# A nanobody against a Virgibacillus glyoxalase-family protein

The binder covers a surface made mostly of loops, where exposed prolines and phenylalanines lie among charged side chains, with a little helix and strand at the margins. The target is a Virgibacillus protein of the glyoxalase/bleomycin resistance protein/dioxygenase superfamily, and the binder is a 114-residue nanobody. All structures and binding effects here are computational predictions, with no experimental measurements behind them.

Target sequence: MAFYYEKLDHVQLTAPKDEEQTAKAIYVHVLGFKEMNKPENLQKNGGIWLQSGDVHIHICVEEPFVPARKAHPAIYVKHLDELKQYLQDHDVAYLEDERWPNYKRFYVSDPFGNRLEFLEKS

Starting nanobody: DVQLQESGGGLVQAGGSLRLSCAASGSFSDFNNVGWWRQAPGKEREFVARIISGGLKFLADSVKGRFTISIDSAENTLALQMNRLKPEDTAVYYCFALEGRKYWGQGTQVTVSS

Structure prediction before any mutation:
């Protein structure tokens, strides 16, 4: 074929209007993502763009807002046990899932109800 | 539309406690996201606490360890227990429910004197 899929460039999540500071509190100040500059023509739409290494998350304002019940990103994490301890130290709730053989994984909800999966091969 | 009504505000000395309540036209257990915001004079409205679907609770850093949020299913009320109050907690407190968009109550005044 004359084309190929190279990588997942980013994942988009949504948030209610006027919640950028709430999003920064969890994604930047706890989870350690960096806030990235949005293109100037998109800044008025609200939301924030986040990056940690090759992991890019775009949080966009959506109204009406309804979080997805099942759809979510899964983020591969080196040293996942260290992330789990870090979340415990910051009083961030997580839900472990052991149903996938040879993987460690757990879920975290953000304040809007978006689900994030964090995983590492055992 | 969701209708919300706050109660329980008042004047209290620093270090004291207050319990705010919010009644709703629908069941609090059915909403995806319910909670409290506040607005001090001359400031923007700010997040205080929320409960999302599944019962997870989120509190602003400025109130963690002092405030507790809960739903009383029997009375169908959303409560904010406020302990060790500081003058900086003085504000109008708004109940909110997020059901597609934010719905607000009329607010209840909390005044913390030194």
């Amino acid at each position: 074929m004359a084309f190929y899929y190279e990588k997942l460039d980013h994942v988009q999540l949504t948030a209610p209007k006027d919640e950028e500071q709430t999003a920064k509190a969890i994604y930047v100040h706890v989870l350690g993502f960096k806030e990235m500059n949005k293109p100037e023509n998109l800044q008025k739409n609200g939301g924030i763009w986040l990056q940690s290494g090759d992991v890019h998350i775009h949080i966009c304002v959506e109204e009406p807002f309804v979080p997805a019940r099942k759809a979510h990103p899964a983020i591969y994490v080196k040293h996942l046990d260290e992330l789990k301890q870090y979340l415990q130290d910051h009083d961030v709730a997580y839900l472990e899932d052991e149903r996938w053989p040879n993987y460690k994984r757990f879920y975290v909800s953000d304040p809007f109800g978006n689900r994030l999966e964090f995983l590492e091969k055992s | 539309d969701v209708q919300l009504q706050e109660s329980g505000g008042g004047l209290v000395q620093a270090g004291g406690s207050l319990r705010l309540s919010c009644a709703a036209s629908g069941s609090f257990s059915d909403f995806n996201n319910v909670g409290w915001w506040r607005q001090a004079p001359g400031k923007e409205r700010e997040f205080v606490a929320r409960i999302i679907s599944g019962g997870l609770k989120f509190l602003a850093d400025s109130v963690k360890g002092r405030f507790t949020i809960s739903i009383d299913s029997a009375e169908n009320t959303l409560a904010l227990q406020m302990n060790r109050l500081k003058p900086e907690d003085t504000a109008v407190y708004y109940c909110f429910a997020l059901e597609g968009r934010k719905y607000w109550g009329q607010g209840t005044q909390v005044t913390v004197s030194s």

Numbering is sequential along each chain, not an antibody scheme. Every substitution is in the binder, and each trial is made from and compared with the reference, the best design up to that point.

## Around target Glu19 and Pro111

Trial 1 changes Arg50 to His, Leu98 to Ser and Arg101 to Leu. Arg50, in CDR2, forms a salt bridge with target Glu19 and rests against Pro111. In CDR3, Leu98 lies on target Pro16 and Phe65, while Arg101 has no steady contact. Versus the reference, this variant is probably a far weaker binder. It has no reliable pose from which to read new contacts. Short, mostly neutral histidine could lose the salt bridge and serine the nonpolar packing, but their effects cannot be separated.

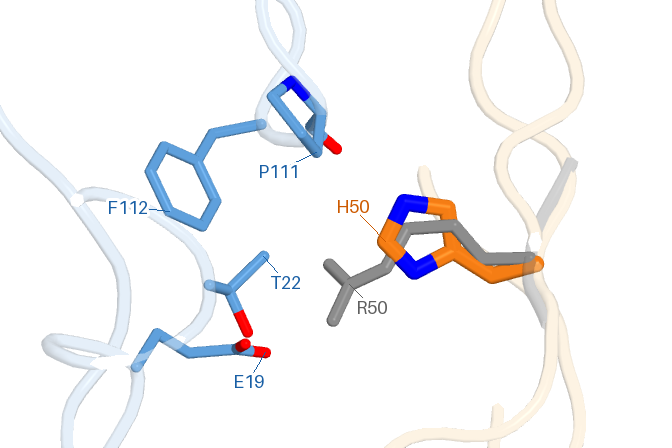
Arg50 to His near target Glu19 and Pro111, overlaid on the reference pose, with the old side chain gray, the new one orange and target residues blue. Only one of the repeated predictions is pictured each time, with dashes for its possible hydrogen bonds; the text follows the consensus of the predictions, so the two can differ.

Trial 2 changes Asn32 to Phe, Asn33 to Leu and Leu56 to Tyr. In CDR1, Asn32 grazes target Pro67 and Asn33 hydrogen-bonds to the backbone of target Pro111. Leu56, in CDR2, brushes target Ala93 and Ser109. There is reason to expect that these substitutions make binding much weaker. The variant cannot be placed with confidence. All three side chains grow, so crowding is one possible cause.

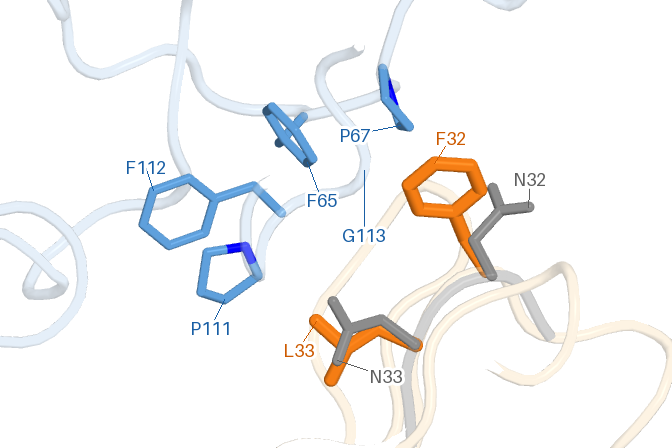
Asn32 to Phe and Asn33 to Leu near target Pro67 and Pro111, overlaid on the reference pose.

Trial 3 changes Asn32 to Asp and Leu56 to Ser, at the light contacts with target Pro67 and with Ala93 and Ser109, respectively. According to the structural model, the pair greatly decreases binding. No dependable pose emerges, and this trial alone cannot say whether the added charge or the lost nonpolar bulk matters.

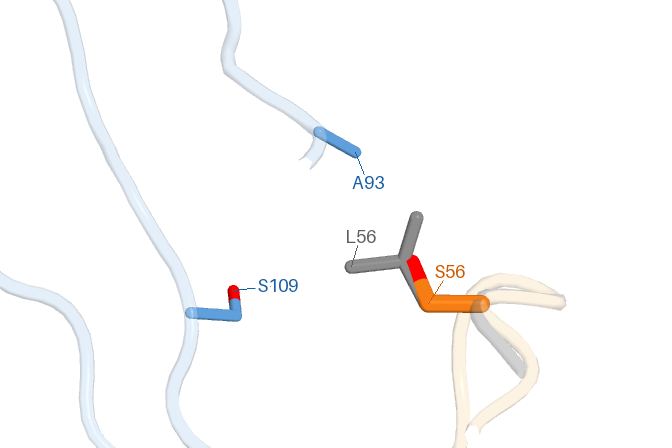
Leu56 to Ser near target Ala93 and Ser109, overlaid on the reference pose.

Trial 4 changes Asn32, beside target Pro67, to Trp, and Phe58 to Tyr. The Phe58 ring, in CDR2, sits against target Asp110 and Pro111. Once both are introduced, the nanobody is predicted to become a much weaker binder. Its placement is uncertain. The bulky indole may not fit, or the tyrosine hydroxyl may be costly to bury.

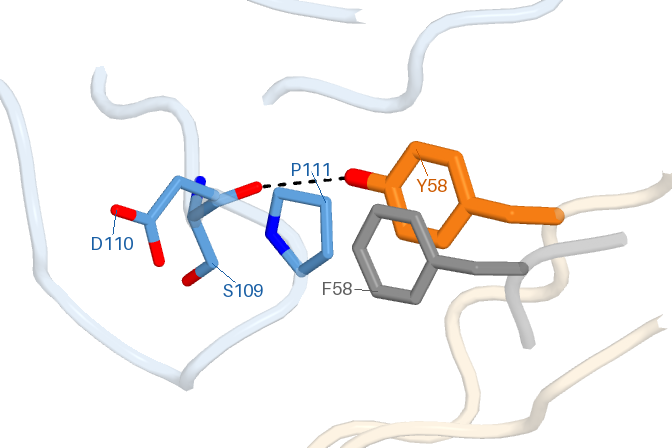
Phe58 to Tyr near target Asp110 and Pro111.

## CDR3 at target Pro16 and Phe65

Trial 5 changes Leu98, which covers target Pro16 and Phe65, to Arg, and Arg101, which has no regular partner, to Gly. Set against the reference, the variant is expected to bind far more weakly. The model finds no convincing complex. A charge on that nonpolar patch is a plausible cause, though glycine could also loosen the loop.

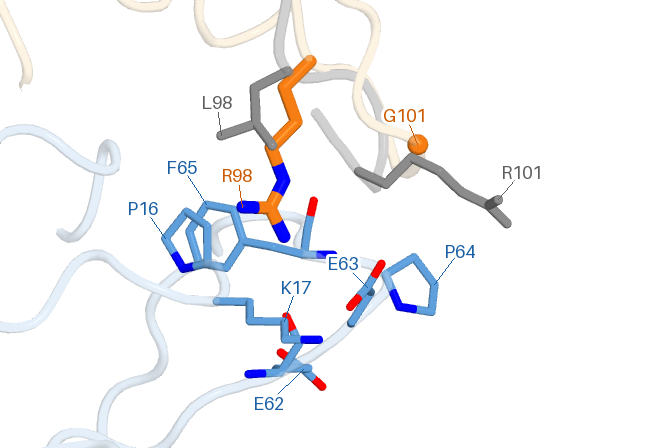
Leu98 to Arg and Arg101 to Gly near target Pro16, Glu63 and Phe65, overlaid on the reference pose.

Trial 6 changes only Leu98 to Pro, at the same contact with target Pro16 and Phe65. The variant is probably a far weaker binder than the reference. It has no trustworthy pose. Proline is nonpolar but lacks leucine's reach, and it constrains the backbone close to binder Gly100, which makes a main-chain hydrogen bond with target Phe65. Either could explain the loss.

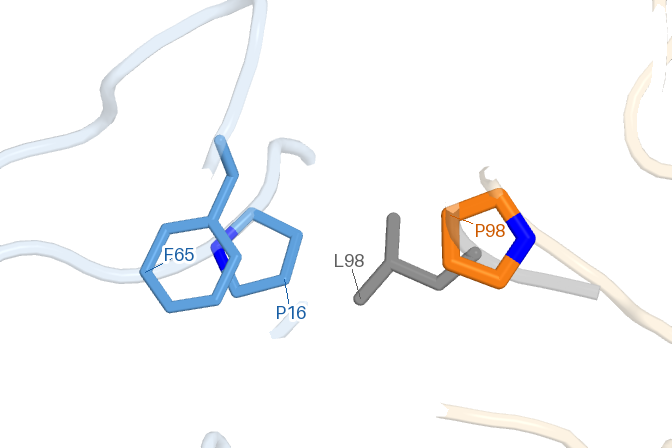
Leu98 to Pro near target Pro16 and Phe65, overlaid on the reference pose.

## CDR2 and CDR1 beside the target's Pro111 loop

Trial 7 changes Arg50 to Leu and Arg101 to Leu. The first arginine touches target Glu19 and Pro111, and the second has no lasting contact. There is reason to expect much weaker binding from this pair. No binding position is well supported. Leucine cannot form a salt bridge, which makes position 50 the likelier cause, although it is not isolated.

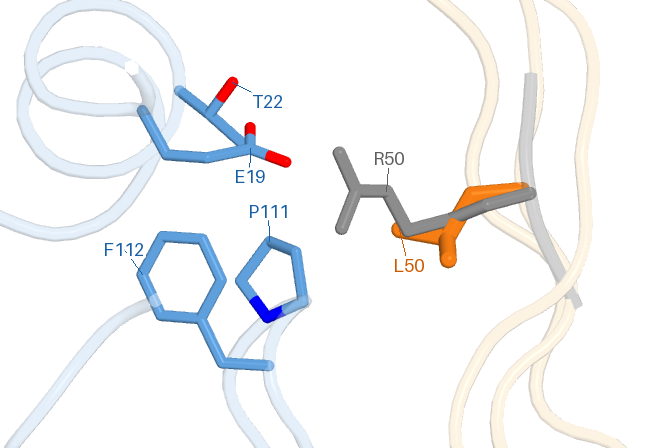
Arg50 to Leu near target Glu19 and Pro111, overlaid on the reference pose.

Trial 8 changes Ile52 to Val in CDR2. The isoleucine lightly touches target Ser109, Asp110, Pro111 and Gly113. According to the structural model, this substitution sharply decreases binding. The pose becomes unreliable. Such light contacts hardly explain so large an effect from one carbon, though isoleucine may fill a gap or support its own loop.

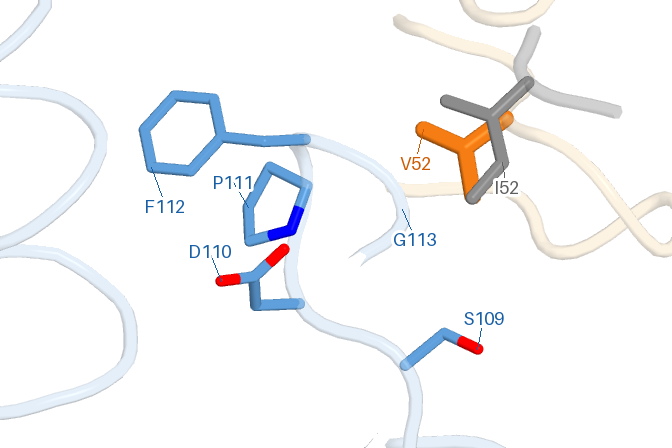
Ile52 to Val near target Ser109, Asp110, Pro111 and Gly113.

Trial 9 changes Ser29 to Tyr, Asn33 to Ala and Gly54 to Asn. Ser29 in CDR1 and Gly54 in CDR2 have no steady contacts, while Asn33 bonds to the backbone of target Pro111. With these substitutions, the nanobody is predicted to become a tighter binder, and all three carry into the new reference. Tyr29 and Ala33 have no consistent partner, and Asn54 just reaches target Ser109. The Asn33 hydrogen bond therefore appears dispensable here, but the contacts neither explain the gain nor single out a substitution.

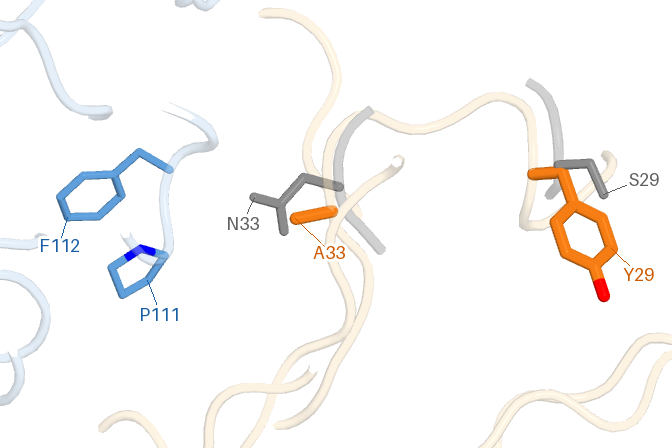
Asn33 to Ala and Ser29 to Tyr, with target Pro111 and Phe112.

## The target's Lys17 and Pro67 loops

Trial 10 changes Lys102 to Trp in CDR3. In the reference, this lysine lies along target Glu19, forms a salt bridge with it and hydrogen-bonds to the backbone of target Lys17. Compared with the reference, the variant is expected to bind far more weakly. It cannot be positioned reliably. A rigid, neutral indole probably cannot replace a flexible, positively charged chain serving both partners.

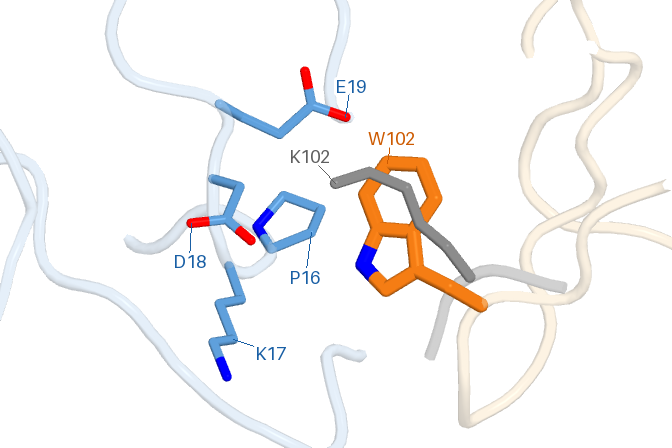
Lys102 to Trp near target Lys17 and Glu19, overlaid on the reference pose.

Trial 11 changes only Asn32, which by now rests against target Pro67, to Asp. Versus the reference, this variant is probably the stronger binder, and it becomes the reference. Asp32 keeps the Pro67 contact and gains no new one. The two side chains have nearly the same shape, so the benefit may come from charge, through longer-range electrostatics or the conformation of CDR1.

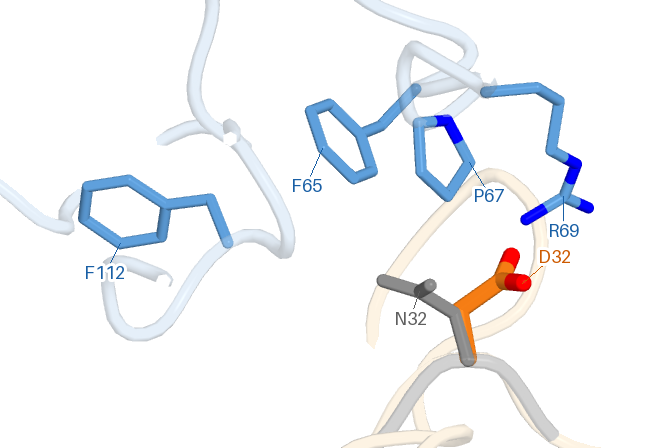
Asn32 to Asp near target Phe65, Pro67 and Arg69.

Trial 12 changes Leu56 to Ser, Leu98 to Tyr and Arg101 to Thr. Leu56 skims target Ala93 and Ser109, Leu98 sits on target Pro16 and Phe65, and Arg101 has no steady partner. There is reason to expect that the combination makes binding much weaker. No credible pose is found. Tyrosine may be too large for the Leu98 site, but the other substitutions could contribute.

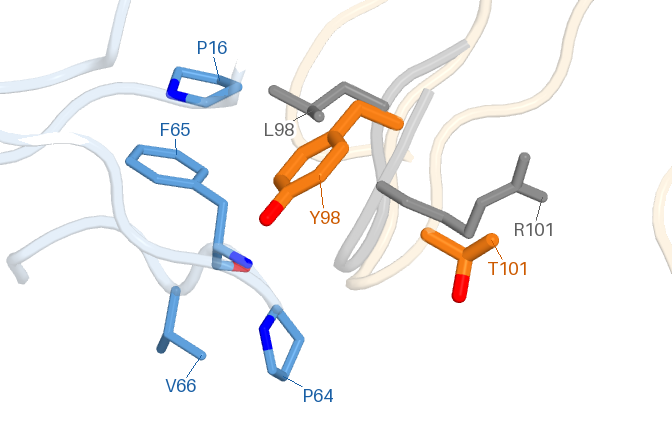
Leu98 to Tyr and Arg101 to Thr near target Pro16 and Phe65, overlaid on the reference pose.

Trial 13 changes Asp32 to Met, Arg50 to Lys and Lys102 to Tyr. Asp32 touches target Pro67. Both basic residues pair with target Glu19, with Arg50 also reaching Pro111 and Lys102 the Lys17 backbone. According to the structural model, these substitutions greatly decrease binding. The arrangement of the complex is uncertain. Tyrosine removes one charge facing Glu19, and lysine may not reproduce arginine's geometry, though no single cause is established.

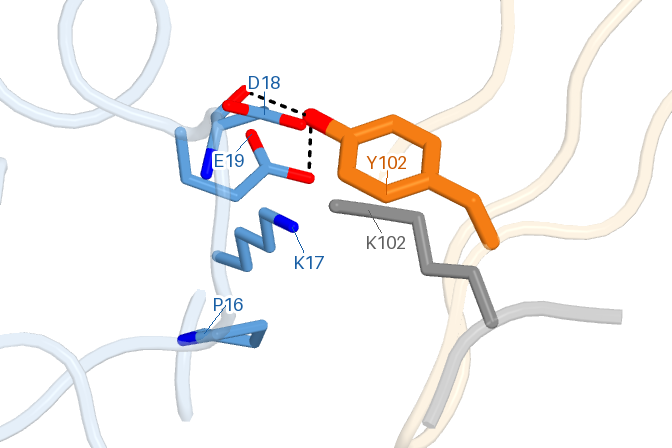
Lys102 to Tyr near target Lys17 and Glu19, overlaid on the reference pose.

## Contacts from target Glu63 to Pro111

Trial 14 changes only Leu56 to Ser, where leucine brushes target Ala93 and Ser109. Once serine is introduced, the nanobody is predicted to become a much weaker binder. Ser56 still grazes Ser109 but loses Ala93. That small difference explains little, and leucine may also help shape CDR2. This substitution could account for much of the loss in trials 3 and 12.

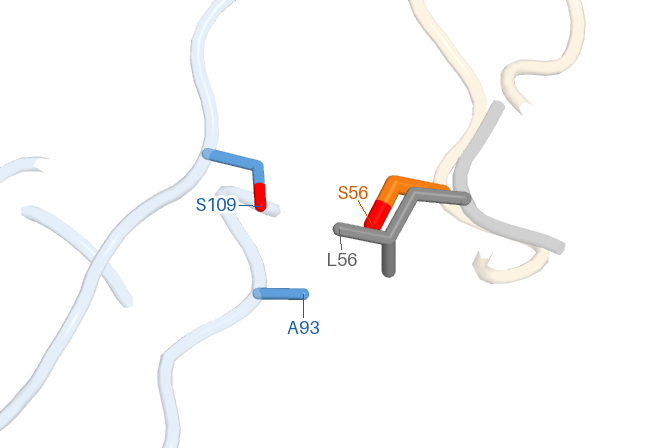
Leu56 to Ser near target Ala93 and Ser109.

Trial 15 changes Glu99 to Arg and Arg101 to Thr, two CDR3 residues without steady target contacts. Against the reference, the variant is expected to bind more tightly, and both substitutions carry forward. Thr101 hydrogen-bonds to target Glu63, while Arg99 finds no regular partner. The new bond may help, as may a more positive loop facing an acidic surface, but neither substitution is tested alone.

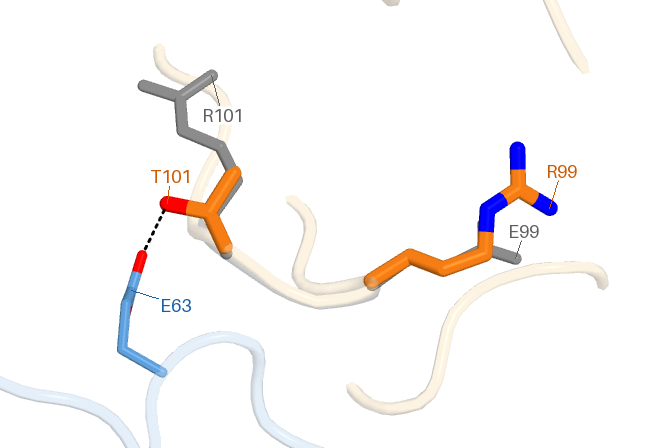
Arg101 to Thr and Glu99 to Arg, with target Glu63.

Trial 16 changes Phe58, whose ring lies on target Asp110 and Pro111, to Asn. The variant is probably a far weaker binder than the reference. It lacks a well-defined pose. A small polar amide likely cannot replace the broad face that an aromatic ring offers to proline.

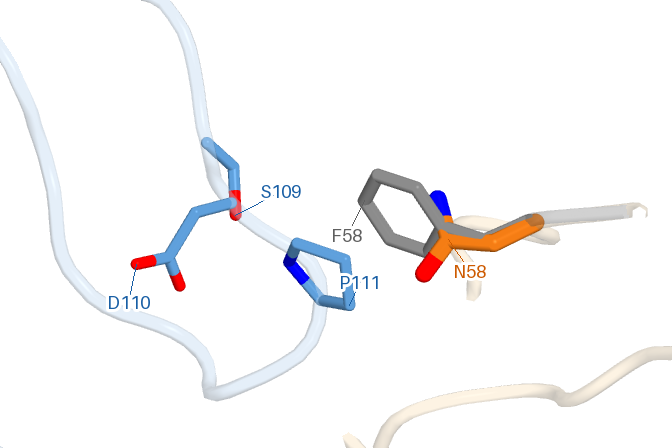
Phe58 to Asn near target Asp110 and Pro111, overlaid on the reference pose.

Trial 17 changes Asp32, resting on target Pro67, to Leu. There is reason to expect that this makes binding weaker. Leu32 packs against both target Phe65 and Pro67, so the wider contact brings no predicted benefit. As in trial 11, the aspartate's charge may be what matters.

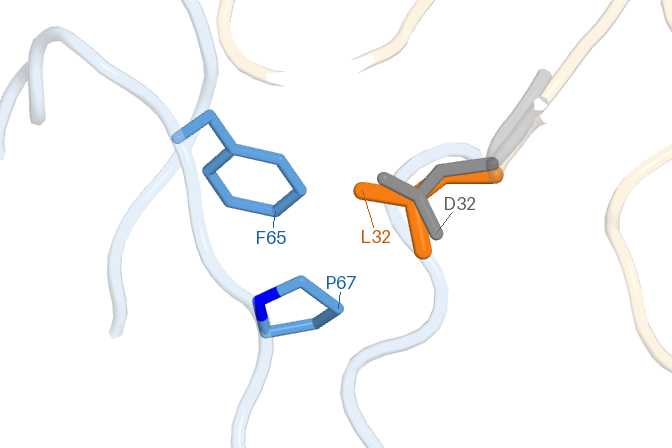
Asp32 to Leu near target Phe65 and Pro67.

## What the target wants from a binder

The best design is the reference from trial 15, which carries Tyr29, Asp32, Ala33, Asn54, Arg99 and Thr101. It has a confidently modelled interface and is predicted to bind far better than the starting nanobody.

Final nanobody: DVQLQESGGGLVQAGGSLRLSCAASGSFYDFDAVGWWRQAPGKEREFVARIISNGLKFLADSVKGRFTISIDSAENTLALQMNRLKPEDTAVYYCFALRGTKYWGQGTQVTVSS

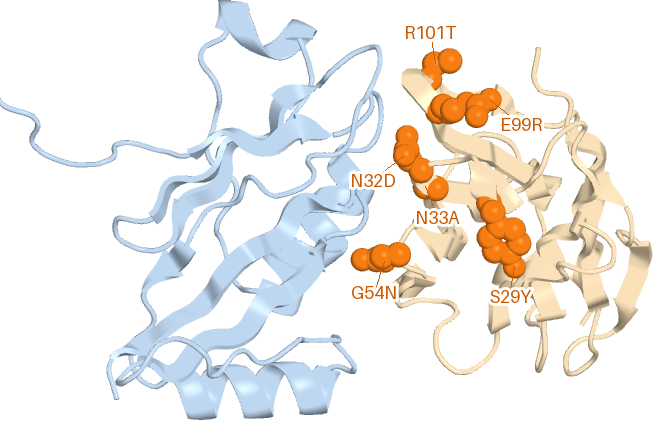
The whole final complex, with the target pale blue, the binder pale orange and side chains that differ from the start as orange spheres.

The predictions favor long, positively charged side chains around target Glu19, supplied by binder Arg50 and Lys102, with the lysine also bonding to the Lys17 backbone. Alongside them, framework Trp37 packs against target Glu19 and Phe47 against Thr22, though neither is varied.

They also favor nonpolar cover for the target's prolines: binder Leu98 on Pro16 and Phe65, and Phe58 on Asp110 and Pro111. Binder Gly100 adds a backbone hydrogen bond to target Phe65. At the edges, aspartate is preferred to asparagine or leucine at binder position 32, and Thr101, bonded to target Glu63, is favored together with Arg99.

The changes to avoid, on these predictions, are removing the positive charges facing Glu19, replacing Leu98 with proline, making position 58 small and polar, and shortening Ile52 or Leu56, both of which matter more than their light contacts suggest.